Designing a minibinder against a heavy-metal-associated domain

This site posed a problem of mixed chemistry: it set exposed valines beside acidic side chains and open stretches of backbone. Any partner had to cover the nonpolar surface while compensating the polar groups it took away from water. The target was a heavy-metal-associated domain-containing protein from Pseudonocardia, possibly just one domain of it, and the binder was an 85-residue miniprotein. Nothing was measured at the bench; all structures and outcomes were computed predictions.

Target sequence: MRTMESRPAFGIVRTELAVVGMNCTSCARHVETALVTLGDVTADVDIVSATAAVTHPATLPVADLVAAIEDAGYVVVGEGAGALGAALPEAG

Starting binder: SEELLEKIERYLYKIIRYYMSGEEPEVYDIDFNLSERIRRLVRKKLRKYKAVIKRIKKRKNPNGPKQIRALASYIAREVLKEENQ

The two are predicted to dock like this:
Amino acid sequence: MRTMESRPAFGIVRTELAVVGMNCTSCARHVETALVTLGDVTADVDIVSATAAVTHPATLPVADLVAAIEDAGYVVVGEGAGALGAALPEAG
Amino acid sequence: SEELLEKIERYLYKIIRYYMSGEEPEVYDIDFNLSERIRRLVRKKLRKYKAVIKRIKKRKNPNGPKQIRALASYIAREVLKEENQ
Repeated sequence: MRTMESRPAFGIVRTELAVVGMNCTSCARHVETALVTLGDVTADVDIVSATAAVTHPATLPVADLVAAIEDAGYVVVGEGAGALGAALPEAG
Repeated sequence: SEELLEKIERYLYKIIRYYMSGEEPEVYDIDFNLSERIRRLVRKKLRKYKAVIKRIKKRKNPNGPKQIRALASYIAREVLKEENQ
């Protein structure tokens, strides 16, 4: 029970990101493709709520998810539950 | 209102572009007709999203102008929500 001294590096985690700039029907697929290309990633991208729900290995840093989305031409403005209205700390 | 939102968006877009180019914002004295309260909220939001702005600048992505426009629109909506509270 208290033996969780470190989360397994092999764990699967779900990260929710607030993504702006997705203003077309193909934008969700573009973001999804950028994320999936990282390897061992799946994503559920919703243009209406402007979110990307990303399932990824715990060993893949959130900063790498952000970089992939922003290299594709979009902007990540928040992370996690209740991320709306919250700014990310410096991810770089 | 949408008219106010568009004014805030243009104001934010200009400021963020100046951060990206290294030019001084006061060089462009464009009539935005915005209250001091809104200008103060804009500055507060720009500080809040400083890390986001830095990431966009660092990448020098060809889609930079699109990213700046998207960020300006997002922040403007936050400013308007706080002004209406």

The target's strands supplied V20, V75, V76 and V77, its helical surface supplied V66, E70 and D71, and its loops supplied G21, G73 and Y74. The binder faced them with helix 2 (R55, I56, R59), a loop (N61, N63) and helix 3 (Q67, A70 and its own Y74). A script chose the mutations, all in the binder. Each variant was built on and compared with the running best, initially the starting design.

The first variant combined K66→L and A70→V in helix 3. K66 had grazed target G21, G73 and Y74, while A70 had rested on target V20. The pair was predicted to destabilize the complex and was dropped. L66 made no lasting contact, and V70 touched target V20 and G21. That added contact did not explain the result, although valine, being branched near the backbone, suits a helix less well than alanine.

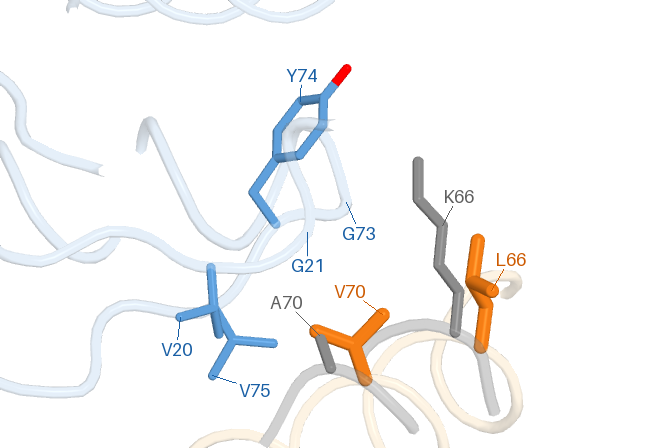
A70→V and K66→L near target V20, G21, G73 and Y74, with old side chains gray, new ones orange and target residues blue. Only one of the repeated predictions is pictured each time, with dashes for its possible hydrogen bonds; the text follows the consensus of the predictions, so the two can differ.

Next came R55→K and I56→V in helix 2. R55 had lain against target V66, formed a salt bridge with target E70 and hydrogen-bonded to the backbone of target V76; I56 had covered target V75. Strong destabilization was predicted, and neither mutation was kept. The binder could no longer be placed reliably. Lysine retained the charge but lacked arginine's broad hydrogen-bonding head, and valine was shorter than isoleucine, so either might have fallen short of its partners.

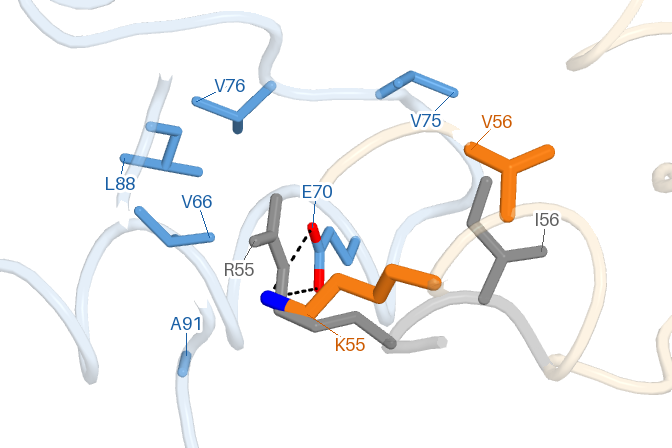
R55→K and I56→V with target V66, E70, V75 and V76.

A70→K and Y74→E changed the face of helix 3, where both old residues had touched target V20 and the tyrosine had also reached target V77 and L84. This variant was predicted to destabilize the complex severely and was discarded. No dependable binding arrangement emerged, probably because charged groups are costly to bury against valine and leucine.

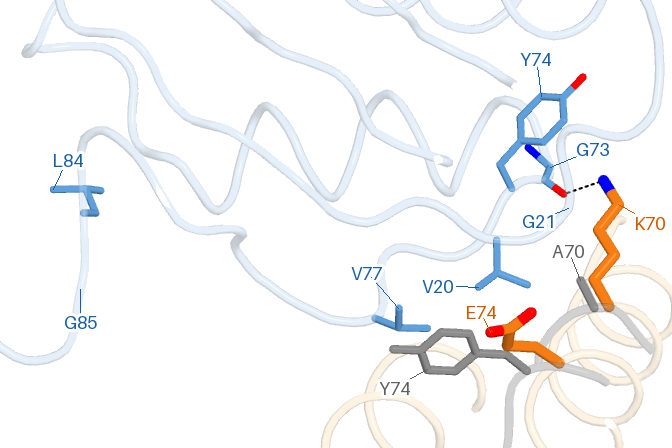
Y74→E and A70→K with target V20, G21, V77 and L84.

I56→M was paired with Q67→E. Both old residues had contacted target V75, and Q67 had also touched target G73 and hydrogen-bonded to the backbone of target E70 and Y74. The model predicted a less stable complex, so the running best stood. Both new side chains still met target V75, but the binder shifted, and positions 67 and 61 lost their hydrogen bonds to the target backbone. Glutamate cannot donate hydrogen bonds as glutamine does, which offered a likely reason.

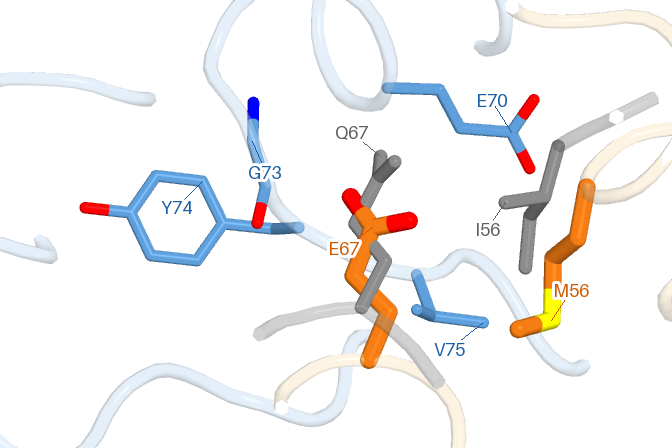
Q67→E and I56→M with target E70, G73, Y74 and V75.

Another variant carried N61→S in the loop and L71→F in helix 3. N61 had hydrogen-bonded to the backbone of target E70 and D71, and L71 had brushed target V20 and V77. Together they were predicted to destabilize the complex, and the variant was set aside. S61 had no stable partner, while F71 settled against target V77. The lost hydrogen bonds or the bulk of the ring could have been responsible.

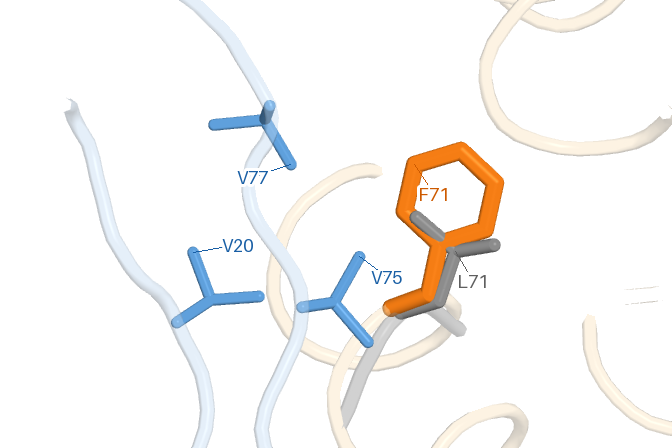
L71→F with target V20, V75 and V77.

K66→R and E78→Q both lay in helix 3, where K66 had skimmed the target's loops and E78 had made no persistent contact. Predicted stability was essentially unchanged, and the running best was retained. Neither new residue engaged the target, suggesting that these positions contributed little to the interface.

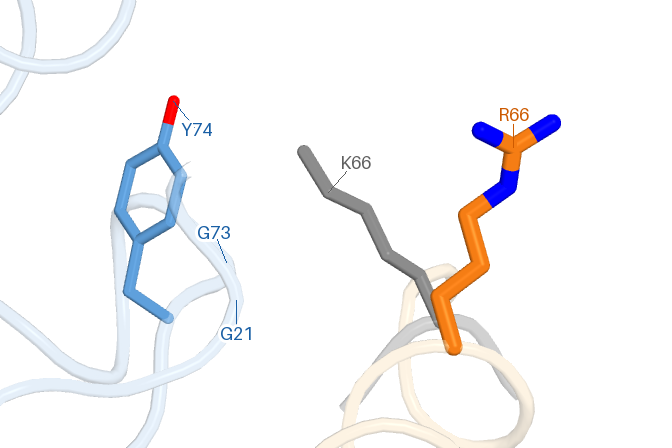
K66→R with target G21, G73 and Y74.

K54→Q, at a helix 2 position that had not engaged the target, came with A70→P, at the alanine lying on target V20. A large loss of stability was predicted, and both were rejected. P70 met target G21 instead, and the binder moved: N63 left target G73, and Q67 traded its hydrogen bond to the backbone of target E70 for one to target G73. Proline lacks a backbone NH and plausibly distorted helix 3.

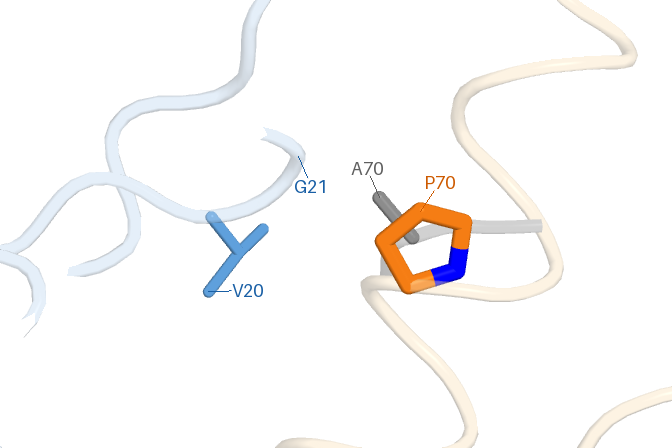
A70→P with target V20 and G21.

I56→L was then combined with N61→S, altering the contact with target V75 and the loop's hydrogen bonds to target E70 and D71. The pair was predicted to stabilize the complex and became the running best. L56 still covered target V75, whereas S61 only grazed target E70. The asparagine's bonds were thus dispensable here. Since N61→S had also appeared in a poorer variant, a better fit by leucine was a reasonable guess, but no variant isolated it.

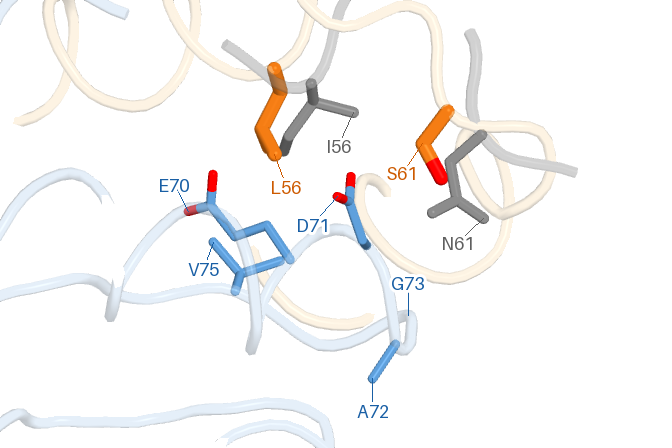
N61→S and I56→L with target E70, D71, G73 and V75.

On this background came V52→Y in helix 2 and Y74→M in helix 3. V52 had lightly touched target V75, V76 and V77, and binder Y74 had covered target V20 and V77. The complex was predicted to be much less stable, and the pair was dropped. Y52 lay along target V76, V77 and G78 and hydrogen-bonded to the V77 backbone, while M74 kept both valine contacts. The binder shifted, however, so the added bulk or the lost ring at 74 may have spoiled the overall fit.

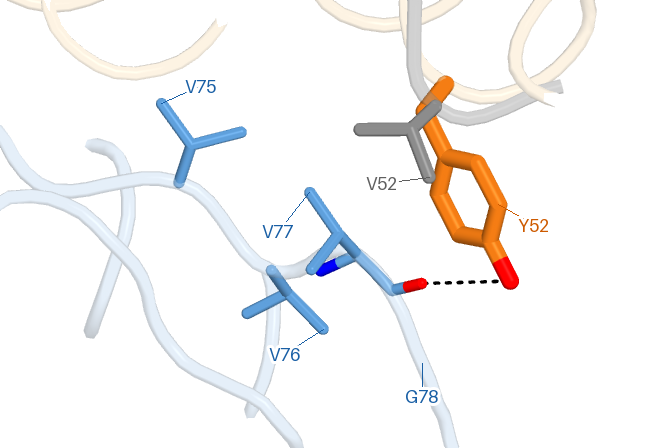
V52→Y with target V75, V76, V77 and G78.

R55→V and L56→T replaced the arginine that had spanned target V66, E70 and V76 and the leucine on target V75. These mutations were predicted to destabilize the complex and were not retained. V55 made only glancing contacts, and T56 hydrogen-bonded to target E70 instead of covering V75. New packing of binder V52 on target V77 and L88 apparently did not repay the lost salt bridge and nonpolar contacts.

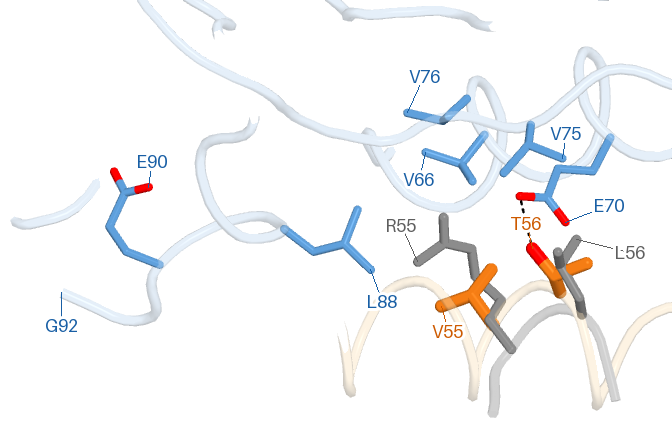
R55→V and L56→T with target V66, E70, V75, V76 and L88.

R59→D and S61→E followed. In the running best, R59 had touched target A67, hydrogen-bonded to its backbone and formed a salt bridge with target D71; S61 had just reached target E70. The prediction was strong destabilization, leaving the running best in place. The binder adopted a different orientation, with D59 disengaged and E61 brushing target M22 and N23. Adding both carboxylates near the acidic helix may have driven it away.

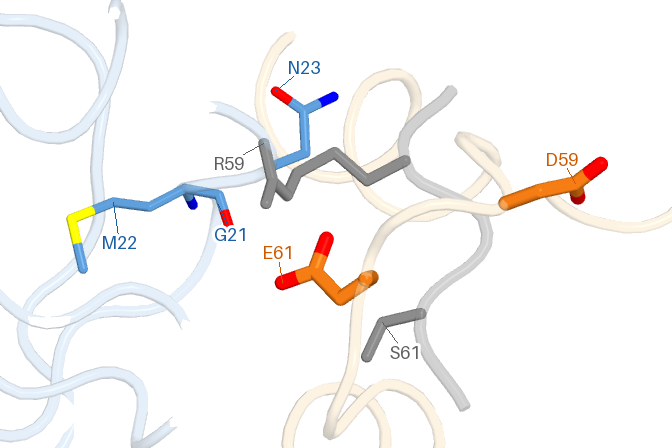
R59→D and S61→E with target G21, M22 and N23, the old binder overlaid on the new pose.

K66→Y and Y74→W changed a lysine that by then had no regular partner and the ring over target V20 and V77. They were predicted neither to stabilize nor to destabilize the complex appreciably, and were not carried forward. Y66 stayed uninvolved, and W74 covered the same valines, so this patch seemed to accept a larger aromatic group.

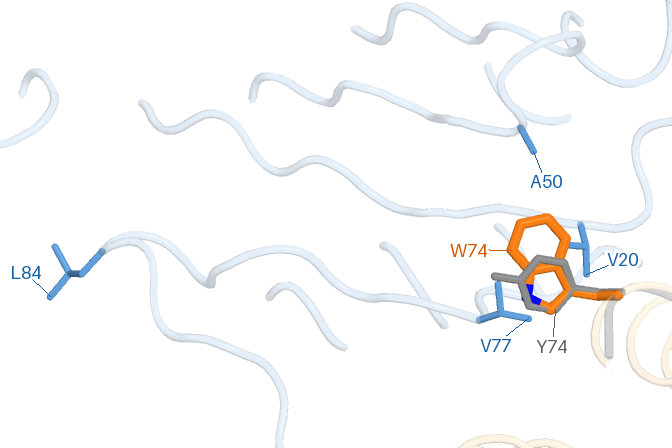
Y74→W with target V20, A50, V77 and L84.

L71→N and Y74→G both faced target V20 and V77, which the leucine had touched lightly and the tyrosine more fully. Predicted stability fell sharply, and the variant was discarded. The model found no trustworthy placement for it. Stripping nonpolar cover from the valines was a likely cause, and glycine may also have loosened the helix.

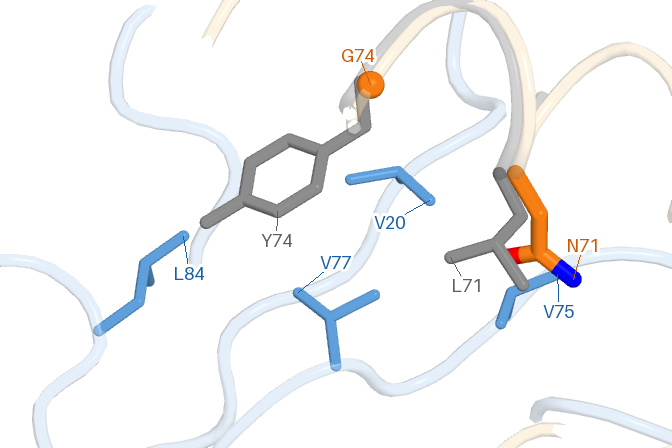
Y74→G and L71→N with target V20, V75 and V77, the variant overlaid on the earlier pose.

R55→E and L71→D altered the salt-bridge partner of target E70 and the leucine bordering target V20 and V77. The pair was predicted to destabilize the complex greatly and was rejected. The binding geometry was too uncertain to assign contacts. In the earlier arrangement, E55 would have faced a like charge and D71 a nonpolar surface, and either could have been costly.

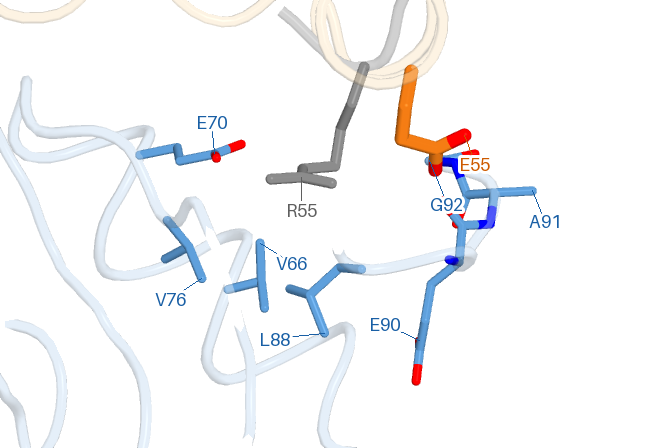
R55→E with target V66, E70 and V76, the variant overlaid on the earlier pose.

R59→E and Y74→F replaced the arginine at target A67 and D71 and the tyrosine on target V20 and V77. The model predicted a more stable complex, and this became the running best. F74 kept both valine contacts, while E59 leaned on target E70 despite their like charges. Removing a hydroxyl from a nonpolar patch may have outweighed that repulsion, but the contacts did not explain the gain, and neither mutation was tested alone.

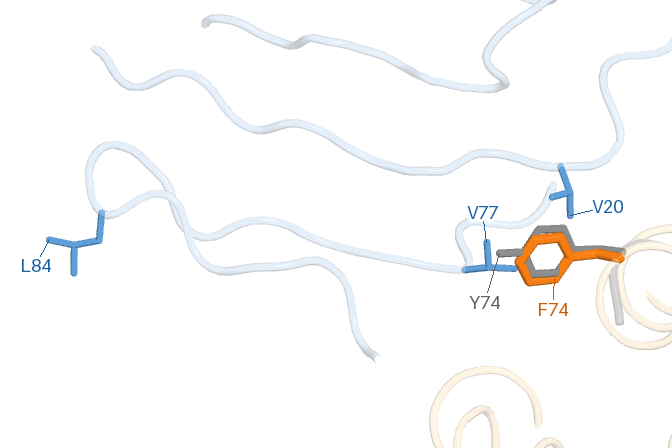
Y74→F with target V20, V77 and L84.

I68→M and R77→F changed helix 3 residues that had made no sustained contact with the target. They were predicted to destabilize the complex markedly and were dropped. Neither new residue engaged the target, yet the binder docked differently. The contacts gave no explanation; altered packing within the binder was one possibility.

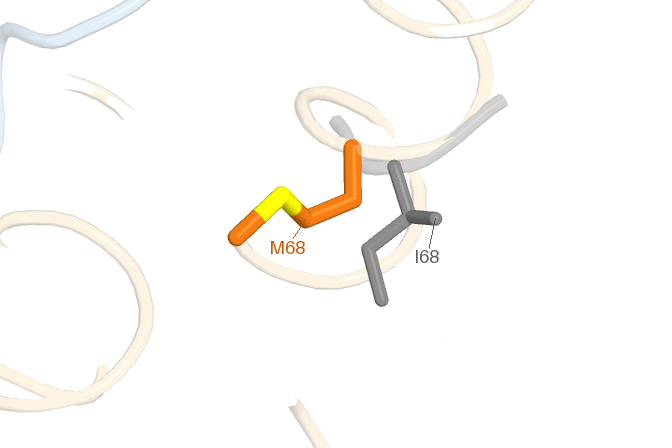
I68→M, with the old binder overlaid on the new pose and no target residue near enough to draw.

E24→G, at a loop position with no regular target contact, accompanied Q67→N. Q67 had hydrogen-bonded to the backbone of target E70 and Y74 and lain against target G73 and V75. Severe destabilization was predicted, and the running best stayed. G24 remained uninvolved, and N67 kept only the contact with target V75. Asparagine offered the same amide on a shorter arm, probably too short to reach the backbone, though the glycine may also have mattered.

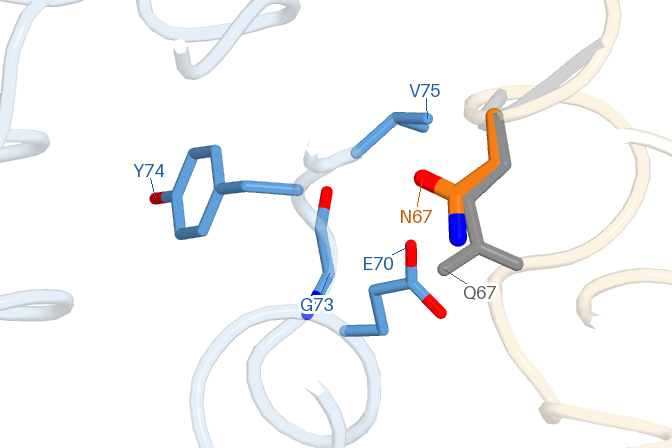
Q67→N with target E70, G73, Y74 and V75.

The overall best design carried I56→L, R59→E, N61→S and Y74→F. It was predicted to form a more stable complex than the starting design, and its interface was modelled with confidence.

Final binder: SEELLEKIERYLYKIIRYYMSGEEPEVYDIDFNLSERIRRLVRKKLRKYKAVIKRLKKEKSPNGPKQIRALASFIAREVLKEENQ

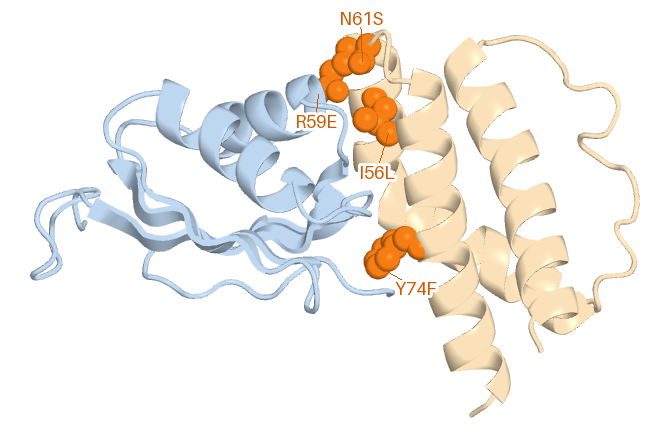
The final complex, with the target pale blue, the binder pale orange and side chains that differ from the start as orange spheres.

Because the mutations came in pairs, preferences at single positions remained inferences. For polar anchors, the predictions favored arginine at binder position 55, reaching target V66, E70 and the V76 backbone, and glutamine at 67, with the length and donor group to bond to the backbone of target E70 and Y74. Around these they favored nonpolar cover: leucine at 56 on target V75, a small alanine at 70 on target V20, and an aromatic ring at 74, phenylalanine in the best design, over target V20 and V77. Binder N63 rested on target G73 but was never varied, while positions 59, 61 and 66 each tolerated some change.

The predictions disfavored shortening the anchors or making them acidic, placing charges against the valine patch, stripping its cover, putting proline or glycine in helix 3, and introducing acids at 59 and 61 together. Extra contacts did not rescue variants that shifted the binder. What the predictions favored was well-fitted nonpolar packing on the target's valines, held in register by long polar side chains bonded to its backbone.